Student: The site centres on a cysteine at the end of a helix, beside a run of strands, in a protein kinase domain-containing protein from Xanthomonas citri. The binder is an antibody Fv.

Target: MMSAQLNLDLVAEQLCQQCGFEFKGLLGKGAFKSAYLSVHKSYPFALKIAAIAGDANRLVREADALKECSHASVAKLLQAFSYAHGTHHLWVVYEEYLGGGTLEARLKLGALPPAVVRALGVRLAEVLEHLESKRLVHRDIKPANIMFRDDRDPHPEVSPHFFLRDQALGG

Starting binder: VH: EVQLVESGGGLVQPGGSLRLSCAASGYNSNALTTNWVRQAPGKGLEWVGWINAILNAATYAADFKRRFTFSLDTSKSTAYLQMNSLRAEDTAVYYCAKLIIEKGSFIINNEVWGQGTLVTVSS VL: DIQLTQSPSSLSASVGDRVTITCSASQDIRSYLNWYQQKPGKAPKVLIYFAENLASGVPSRFSGSGSGTDFTLTISSLQPEDFATYYCQQKKNSVRTFGQGTKVEIK

Predicted starting complex, target first:
């Protein structure tokens, strides 16, 4: 009856222990990915884990290119790597923590002011131009992947999602 | 196959300084963490501390916090241990151990150790 | 810091013997414990990670068990290449510590 079930929470906790980081728990869970809060000496960061179908060579190349991105509206990529856990193949990403939540969450509270919408559009266009200059394509731009640095900052940052499961299956 | 090479050991006077290097070889290899472990002649293993590549964040065993500093040069796949104010009791073989991440392949708990470099502190 | 005490400090055994080595932690470390083997003049090699998981390439005669404060490394049938010193290491917090070691000698 007991099967070898993938427990992403345990994987995240074990990775934190391997790195000497404090595991703080789940930030969000999707069908094929999970995000966790981790801390080192009061410095918070996000640990994201996604299942992938196939090899990680494209994801590695895209991560290397993204590490060279330096744009105020792109969440800083700290580290990314492939990880085997039992029969599962995972993509692991450490990135800066954006404590202001997602655009999706803010939209559930009501419409944004027109000036904020315009700023988001300008910011997004800048991010896409920057990614294109690095030969990168973000394949999952949606309100859930647009995040704010903090509650007071009207200029949200875009989290790149070019290695999500949909890309691997759609390949 | 990833291999680690420690270097920089040798004879140094008490109060002196020495910088050890731990270089990883192999195509497309990275390290998530680098641990430093020492072993005095005829004694057991002693953990000195470590540095992770995610935040360049270092943690030291209490006895070494003020005298030892870790750093990374990711362009050379090399970790460094700067040792200052050396004492005779620091005489040991110094090992580095890395948790390796090999790009383009899936790995789990790939912990690789170097062969060690001897540090001798004496007058 | 978390103290680890290994028992015995040394032992003598013959090829084919079942060998057990224990590691006791000064506080609860759950399953965050590794076992290492070191031969004279060589670097340590990881045998067991997270108390019970065999590292890649390690023979199945090695096994680990335990959680909390008490841990055991077992060699089910000692082979000539297993004469070495064995260490436990805790990874419960960011400050790691090693046990004092257990030397396994040929009888």
């Amino acid at each position: 009856m007991m099967s070898a079930q993938l427990n992403l929470d345990l994987v995240a906790e074990q990775l934190c222990q391997q790195c000497g980081f404090e595991f703080k728990g789940l930030l969000g869970k999707g069908a094929f990915k999970s995000a966790y809060l981790s801390v080192h000496k009061s410095y918070p960061f996000a640990l994201k884990i996604a299942a992938i179908a196939g090899d990680a060579n494209r994801l590695v190349r895209e991560a290397d290119a993204l590490k060279e991105c330096s744009h105020a509206s792109v969440a800083k990529l700290l580290q990314a790597f492939s990880y085997a856990h039992g029969t599962h193949h995972l993509w692991v990403v450490y990135e800066e923590y954006l404590g202001g939540g997602t655009l999706e969450a803010r939209l559930k509270l009501g419409a944004l002011p027109p000036a904020v919408v315009r700023a988001l559009g300008v910011r997004l266009a800048e991010v896409l131009e920057h990614l294109e200059s690095k030969r990168l394509v973000h394949r999952d731009i949606k309100p859930a992947n647009i995040m704010f640095r903090d509650d007071r900052d009207p200029h949200p940052e875009v989290s790149p999602h070019f290695f999500l499961r949909d890309q691997a299956l759609g390949g | 196959e990833v291999q680690l090479v420690e270097s920089g050991g040798g004879l140094v006077q008490p109060g002196g300084s020495l910088r050890l290097s731990c270089a990883a070889s192999g195509y497309n290899s990275n390290a998530l963490t680098t641990n430093w472990v020492r072993q005095a002649p005829g004694k057991g293993l002693e953990w000195v501390g470590w540095i992770n590549a995610i935040l360049n964040a270092a943690t030291y065993a209490a006895d070494f916090k003020r005298r030892f500093t870790f750093s990374l040069d990711t362009s050379k796949s090399t970790a460094y241990l700067q040792m200052n104010s050396l004492r005779a009791e620091d005489t040991a073989v110094y090992y580095c151990a890395k948790l390796i991440i090999e790009k383009g392949s899936f790995i789990i708990n790939n912990e690789v150790w170097g062969q060690g470099t001897l540090v001798t502190v004496s007058s | 810091d978390i103290q680890l005490t290994q028992s015995p400090s040394s032992l003598s055994a013959s090829v084919g013997d079942r060998v057990t080595i224990t590691c006791s932690a000064s506080q609860d470390i759950r399953s965050y414990l590794n076992w290492y083997q070191q031969k004279p003049g060589k670097a340590p090699k990881v045998l067991i990670y997270f108390a019970e998981n065999l590292a890649s390439g390690v023979p199945s005669r090695f096994s680990g068990s335990g959680s909390g404060t008490d841990f055991t490394l077992t060699i089910s049938s000692l082979q000539p290449e297993d004469f070495a010193t064995y260490y436990c290491q805790q990874k419960k917090n960011s400050v790691r510590t090693f046990g004092q070691g257990t030397k396994v000698e040929i009888k």

Tutor: The structures and binding effects we discuss are inferred by computation, not observed. H: and L: mark the binder's heavy and light chains, and target residues have no prefix. Numbering is sequential along each chain, not an antibody scheme. Each variant is compared with the parent sequence, the best design so far.

Student: Does H:Ile54Glu/H:Ile108Lys improve binding, or is it a liability?

Tutor: It's a large predicted liability. In the parent, H:Ile54 in CDR-H2 nestles among Cys19, Phe21, Gln79 and Tyr94, while H:Ile108 in CDR-H3 rests on Tyr83. The variant cannot be placed reliably. Charges probably suit these largely nonpolar surfaces poorly, though either replacement could be responsible.

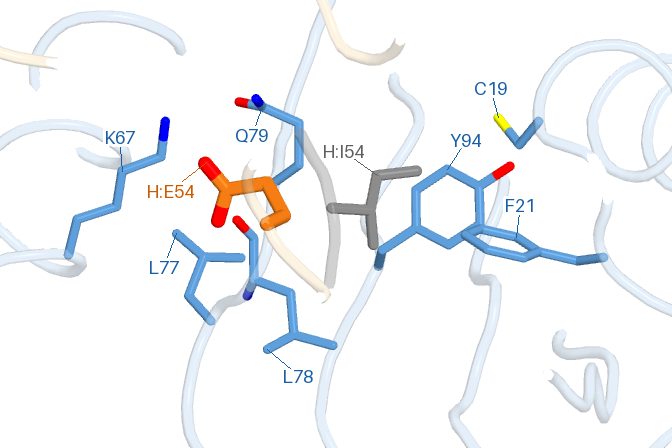
H:Ile54Glu overlaid on the parent's pose near Cys19, Phe21 and Tyr94, with the old side chain gray, the new orange and target residues blue. Dashes in these pictures mark polar contacts in a single prediction; the text counts only contacts that most of the models share.

Student: Does H:Leu99Ala do anything to binding at all?

Tutor: Yes, it's predicted to weaken it greatly. Alanine still meets Gln18, as this CDR-H3 leucine does, but the binder shifts. Despite new contacts with Leu78 and Gln14, H:Ile54 leaves Cys19 and L:Phe50 leaves Gln18. Some bulk here may steady the pose.

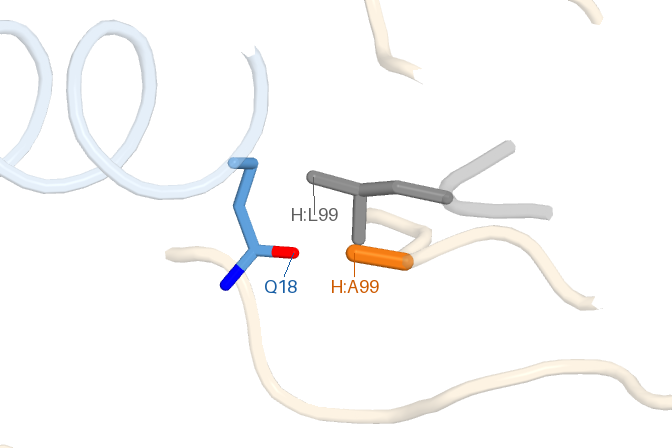
H:Leu99Ala beside Gln18.

Student: Is H:Ala57Gly/H:Leu99Val a better binder than the parent?

Tutor: No, they're predicted to be on par, so the parent stays. Contacts with His40 and Gln18, respectively, fade, while H:Phe106 gains a backbone hydrogen bond with Ala84. Valine may keep enough of the bulk that alanine lacks.

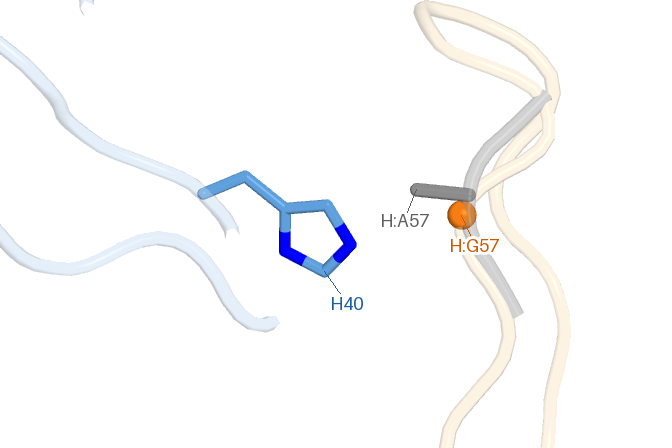
H:Ala57Gly beside His40.

Student: Is H:Asn109Lys/L:Lys92Arg an improvement or a regression?

Tutor: A large predicted regression, with no dependable pose. In the parent, H:Asn109 in CDR-H3 hydrogen-bonds to Gln18, whereas L:Lys92 in CDR-L3 only grazes Gln17. That makes the long, charged heavy-chain replacement the likelier culprit, though it isn't isolated.

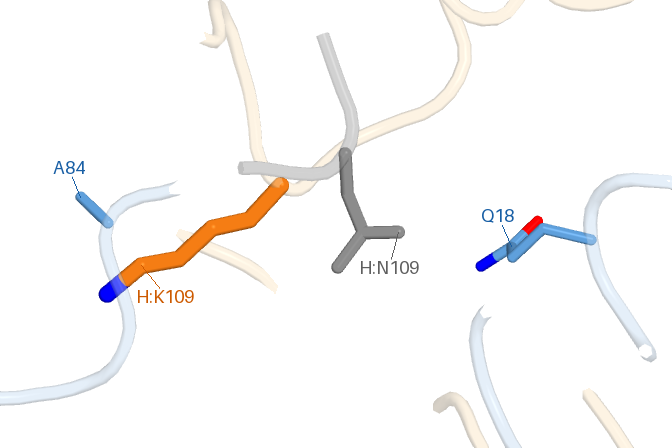
H:Asn109Lys near Gln18 and Ala84.

Student: Does H:Ile101Pro help or hinder?

Tutor: It's expected to hinder. The CDR-H3 isoleucine lies against Phe81, while proline keeps no lasting hold on the target. Losing that hydrophobic contact probably matters, and proline may also constrain the loop.

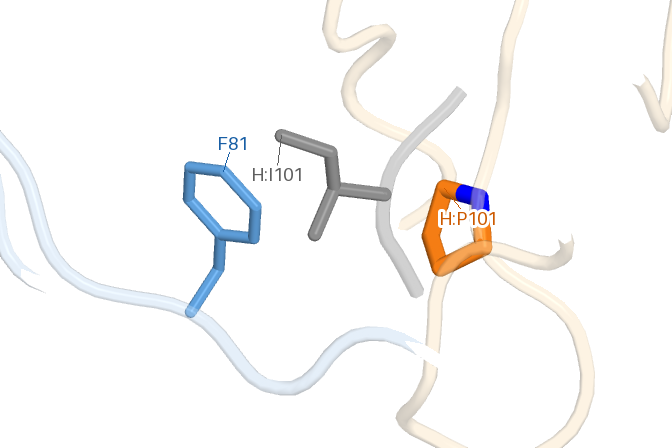
H:Ile101Pro beside Phe81.

Student: Does H:Phe106Met affect binding?

Tutor: Yes, it's predicted to strengthen it, and this becomes the parent sequence. Phenylalanine leans on Tyr83 and Ala84. Methionine contacts Phe81 and Tyr83, and its backbone hydrogen-bonds to those of Ser82 and Ala84. H:Gly104 and H:Ile108 join this backbone pairing, and H:Ser105 adds a hydrogen bond to Ser82. A flexible, unbranched side chain apparently lets CDR-H3 settle along the target strand.

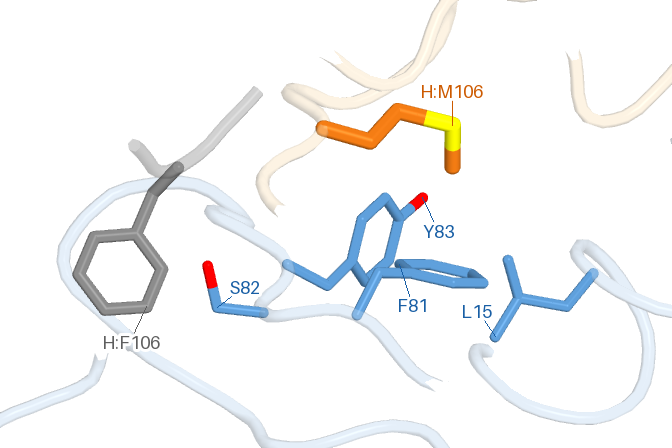
H:Phe106Met near Phe81, Ser82 and Tyr83.

Student: Does H:Asn109Leu make a better binder than this new parent?

Tutor: No, a much poorer one is predicted. Asparagine now only brushes Gln18. Leucine reaches Tyr83, but H:Met106 loses that ring, and H:Gly104 and H:Ser105 lose their bonds to Ser82. The small polar residue may matter mostly for loop shape.

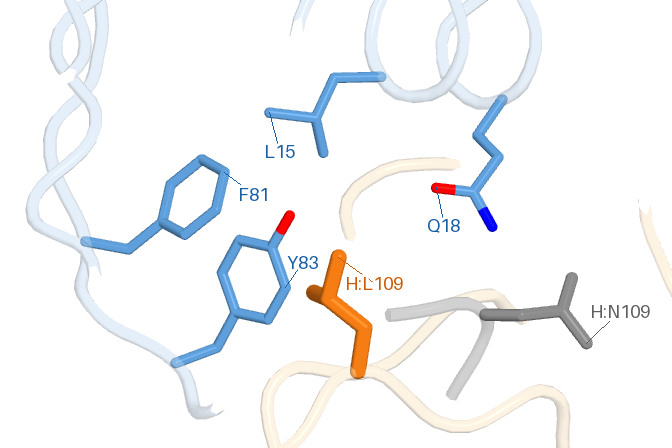
H:Asn109Leu near Gln18 and Tyr83.

Student: Is H:Gly104Ala/L:Tyr32Ile a step forward or back?

Tutor: A long step back, as modelled. Alanine gives up glycine's backbone bond with Ser82, and neighbouring strand contacts lapse. In CDR-L1, tyrosine hydrogen-bonds to Glu13 and covers Gln14 and Gln17, whereas isoleucine keeps only Gln17. A new salt bridge from H:Lys103 to Asp64 doesn't compensate, and the blame can't be divided.

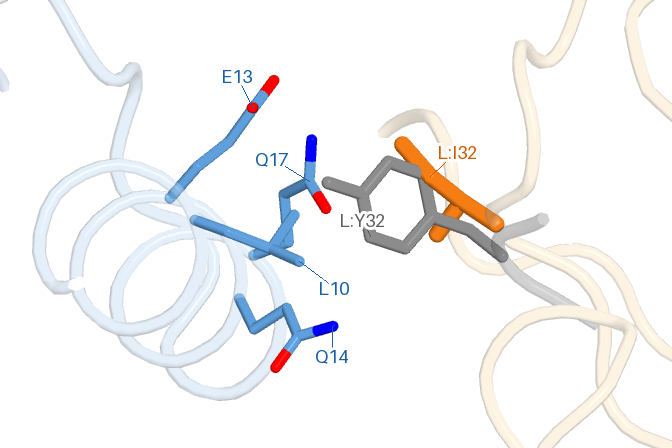
L:Tyr32Ile near Glu13, Gln14 and Gln17.

Student: Is H:Ser105Arg/L:Lys92Tyr an asset or a liability?

Tutor: Neither; it's predicted to be neutral, and isn't kept. Arginine trades serine's hydrogen bond to Ser82 for one to Asn57 and a salt bridge with Asp55, perhaps an even exchange. Tyrosine, like lysine, hardly reaches Gln17.

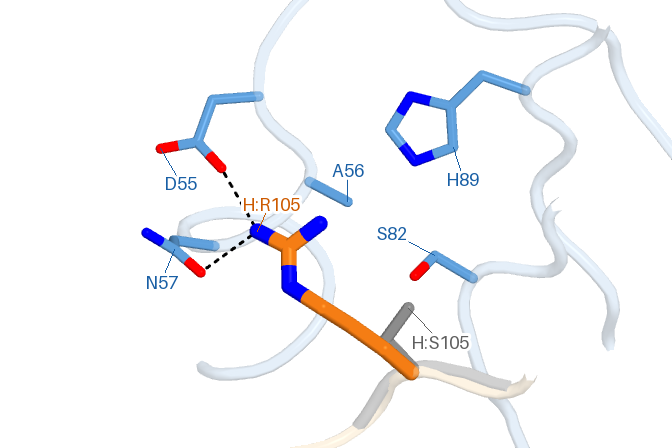
H:Ser105Arg near Asp55, Asn57 and Ser82.

Student: Does H:Ile107Val change binding at all?

Tutor: Not really, by prediction, so isoleucine stays. It skims Tyr83 and Ala84, while valine sits more firmly on Ala84. Both are branched and nonpolar, and the extra carbon seems dispensable.

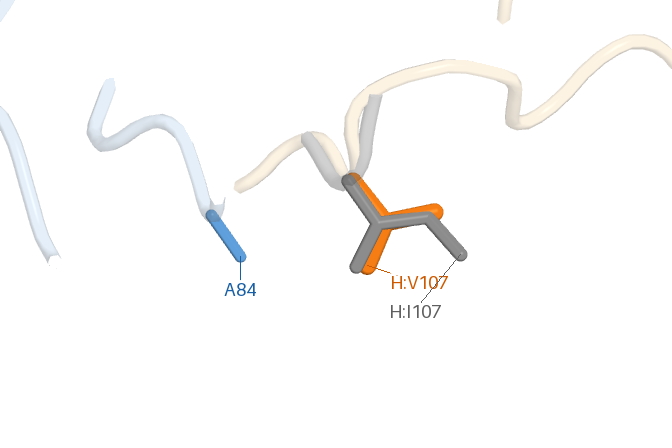
H:Ile107Val beside Ala84.

Student: Does H:Asn109Gln/L:Asn53Tyr bind better than the parent?

Tutor: No, it's expected to bind more weakly. Position L:53, in CDR-L2, makes no sustained contact either way. Glutamine hydrogen-bonds to Tyr83 where asparagine skims Gln18, but H:Ile108 loses its backbone bond with Ala84. Even a slightly longer amide may disturb the loop, although it isn't tested alone.

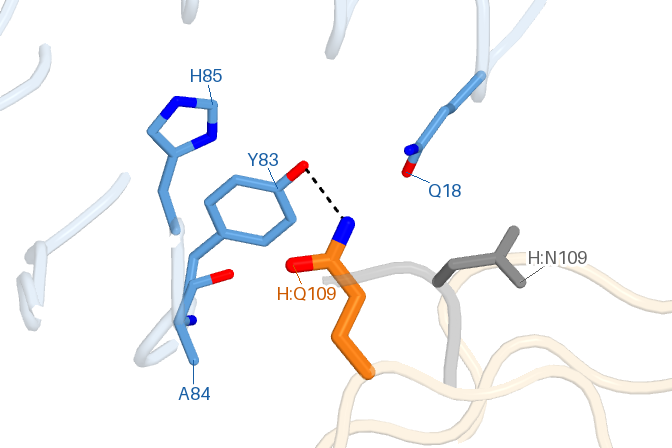
H:Asn109Gln near Gln18, Tyr83 and Ala84.

Student: Is H:Ile54Trp/H:Ile108Met an improvement or a regression?

Tutor: A severe predicted regression. Tryptophan keeps Phe21 and Tyr94 and meets Gln79, but gives up Cys19 and Leu78. Methionine loses isoleucine's grip on Tyr83 and His85 and its backbone bond with Ala84. Nonpolar character alone seems insufficient at one or both positions.

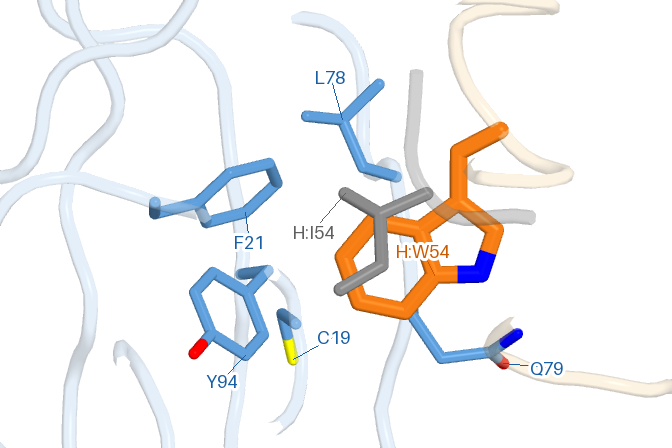
H:Ile54Trp among Cys19, Phe21, Leu78, Gln79 and Tyr94.

Student: Does H:Gly104Met/H:Met106Ile help binding or harm it?

Tutor: It's predicted to harm it greatly. The new methionine touches Asn57, and glycine's bond with Ser82 is gone. Isoleucine loses the contacts with Phe81 and Tyr83 and the backbone bonds with Ser82 and Ala84. Added bulk at H:104, or branching near the backbone at H:106, could undo the pairing.

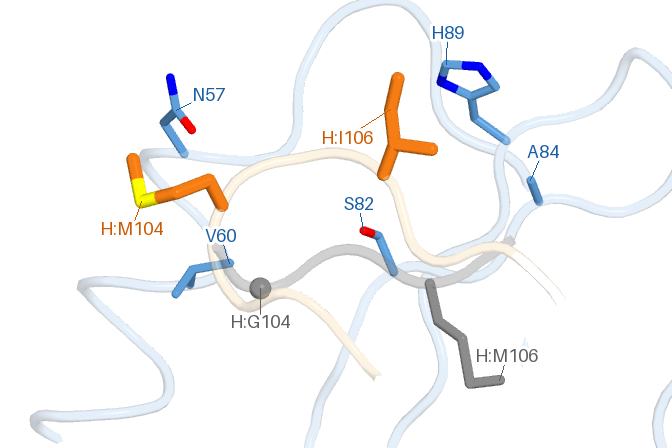
H:Gly104Met/H:Met106Ile near Asn57, Ser82 and Ala84.

Student: Does L:Tyr32Arg do anything to binding?

Tutor: Yes, it's predicted to weaken it. Arginine forms a salt bridge with Glu13 and keeps Gln17, but loses Gln14. The binder shifts, gaining some contact with Tyr83 while H:Gly104 and H:Ser105 lose their bonds to Ser82. Tyrosine's broad ring may seat this helix better than a charge does.

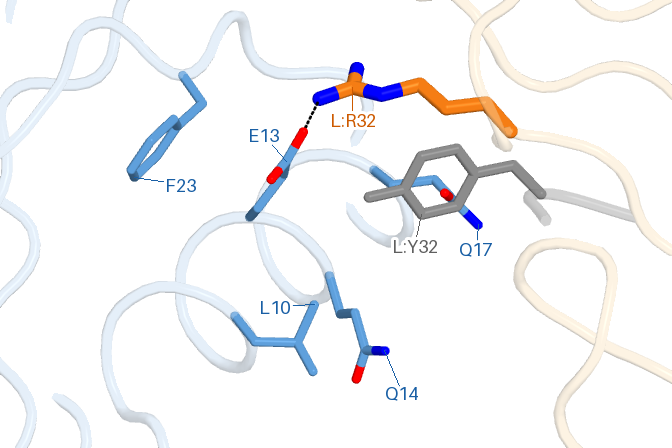
L:Tyr32Arg near Glu13, Gln14 and Gln17.

Student: Is H:Leu55Phe/H:Ala57Ser a better binder than the parent?

Tutor: Yes, it's predicted to be better, and it becomes the parent sequence. In CDR-H2, phenylalanine keeps leucine's contacts with Phe21, His40 and Phe45, exchanging Tyr43 for Leu78. Serine stays against His40 and adds hydrogen bonds to it and Lys41, though H:Ile54 loses Cys19. A ring plausibly suits the aromatic patch and a hydroxyl its polar rim, but neither earns the credit alone.

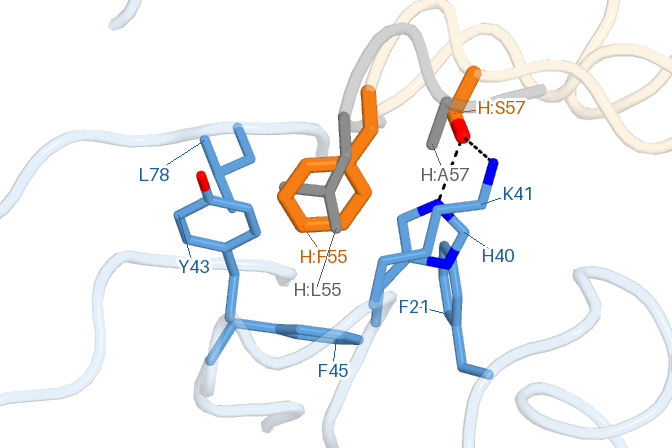
H:Leu55Phe/H:Ala57Ser near Phe21, His40, Lys41, Phe45 and Leu78.

Student: Is L:Ser94Ala a gain or a loss?

Tutor: Neither; it's predicted to be on par, so serine stays. Both residues only graze Gly20 from CDR-L3, suggesting the hydroxyl matters little. H:Asn52 gains a hydrogen bond to the Cys19 backbone without evident benefit.

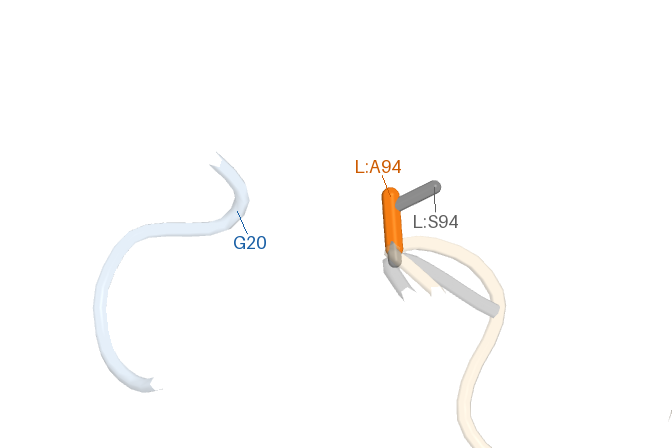
L:Ser94Ala beside Gly20.

Student: Does H:Gly104Asp improve binding, or is it a liability?

Tutor: It's a predicted liability. Aspartate loses glycine's backbone bond with Ser82, H:Ser105 and H:Met106 lose their bonds to that residue, and H:Met106 leaves Phe81. Every replacement tried here breaks glycine's bond, suggesting the loop needs its small size or backbone freedom.

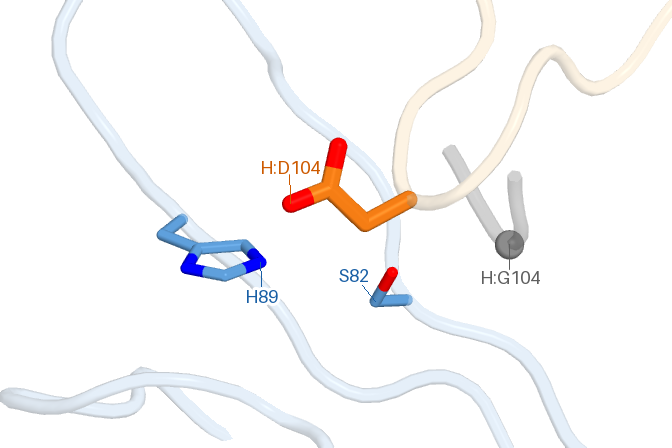
H:Gly104Asp near Ser82 and His89.

Student: Which design is best overall?

Tutor: The one carrying H:Leu55Phe/H:Ala57Ser/H:Phe106Met. It's predicted to bind far better than the start, with a confidently modelled interface.

Final binder: VH: EVQLVESGGGLVQPGGSLRLSCAASGYNSNALTTNWVRQAPGKGLEWVGWINAIFNSATYAADFKRRFTFSLDTSKSTAYLQMNSLRAEDTAVYYCAKLIIEKGSMIINNEVWGQGTLVTVSS VL: DIQLTQSPSSLSASVGDRVTITCSASQDIRSYLNWYQQKPGKAPKVLIYFAENLASGVPSRFSGSGSGTDFTLTISSLQPEDFATYYCQQKKNSVRTFGQGTKVEIK

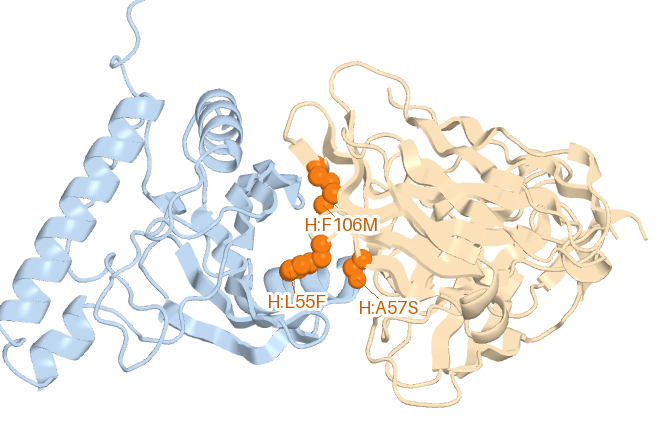
The final complex, with the target pale blue, the binder pale orange and side chains that differ from the start as orange spheres.

Student: What does this target want from a binder?

Tutor: The predictions favor a CDR-H3 that pairs backbone to backbone with Ser82 and Ala84. That means glycine at H:104, flexible methionine at H:106 and small, polar asparagine at H:109, with isoleucines at H:101 and H:108 covering Phe81 and Tyr83.

Around Phe21, they favor isoleucine at H:54 and phenylalanine at H:55, together with serine at H:57 bonding to His40 and Lys41. Along the helix, they favor tyrosine at L:32 and a medium-sized nonpolar residue at H:99, while L:Arg30 bridges to Glu13 and L:Arg96 bonds to the backbone of Gln17 and Gln18. Positions H:105, H:107, L:92 and L:94 appear to tolerate some change.

They argue against any side chain at H:104, larger residues at H:109, alanine at H:99, proline at H:101 and, from paired replacements only, charge or altered shape at H:54 and H:108. A new salt bridge or hydrophobic contact is not expected to pay if it costs the backbone pairing.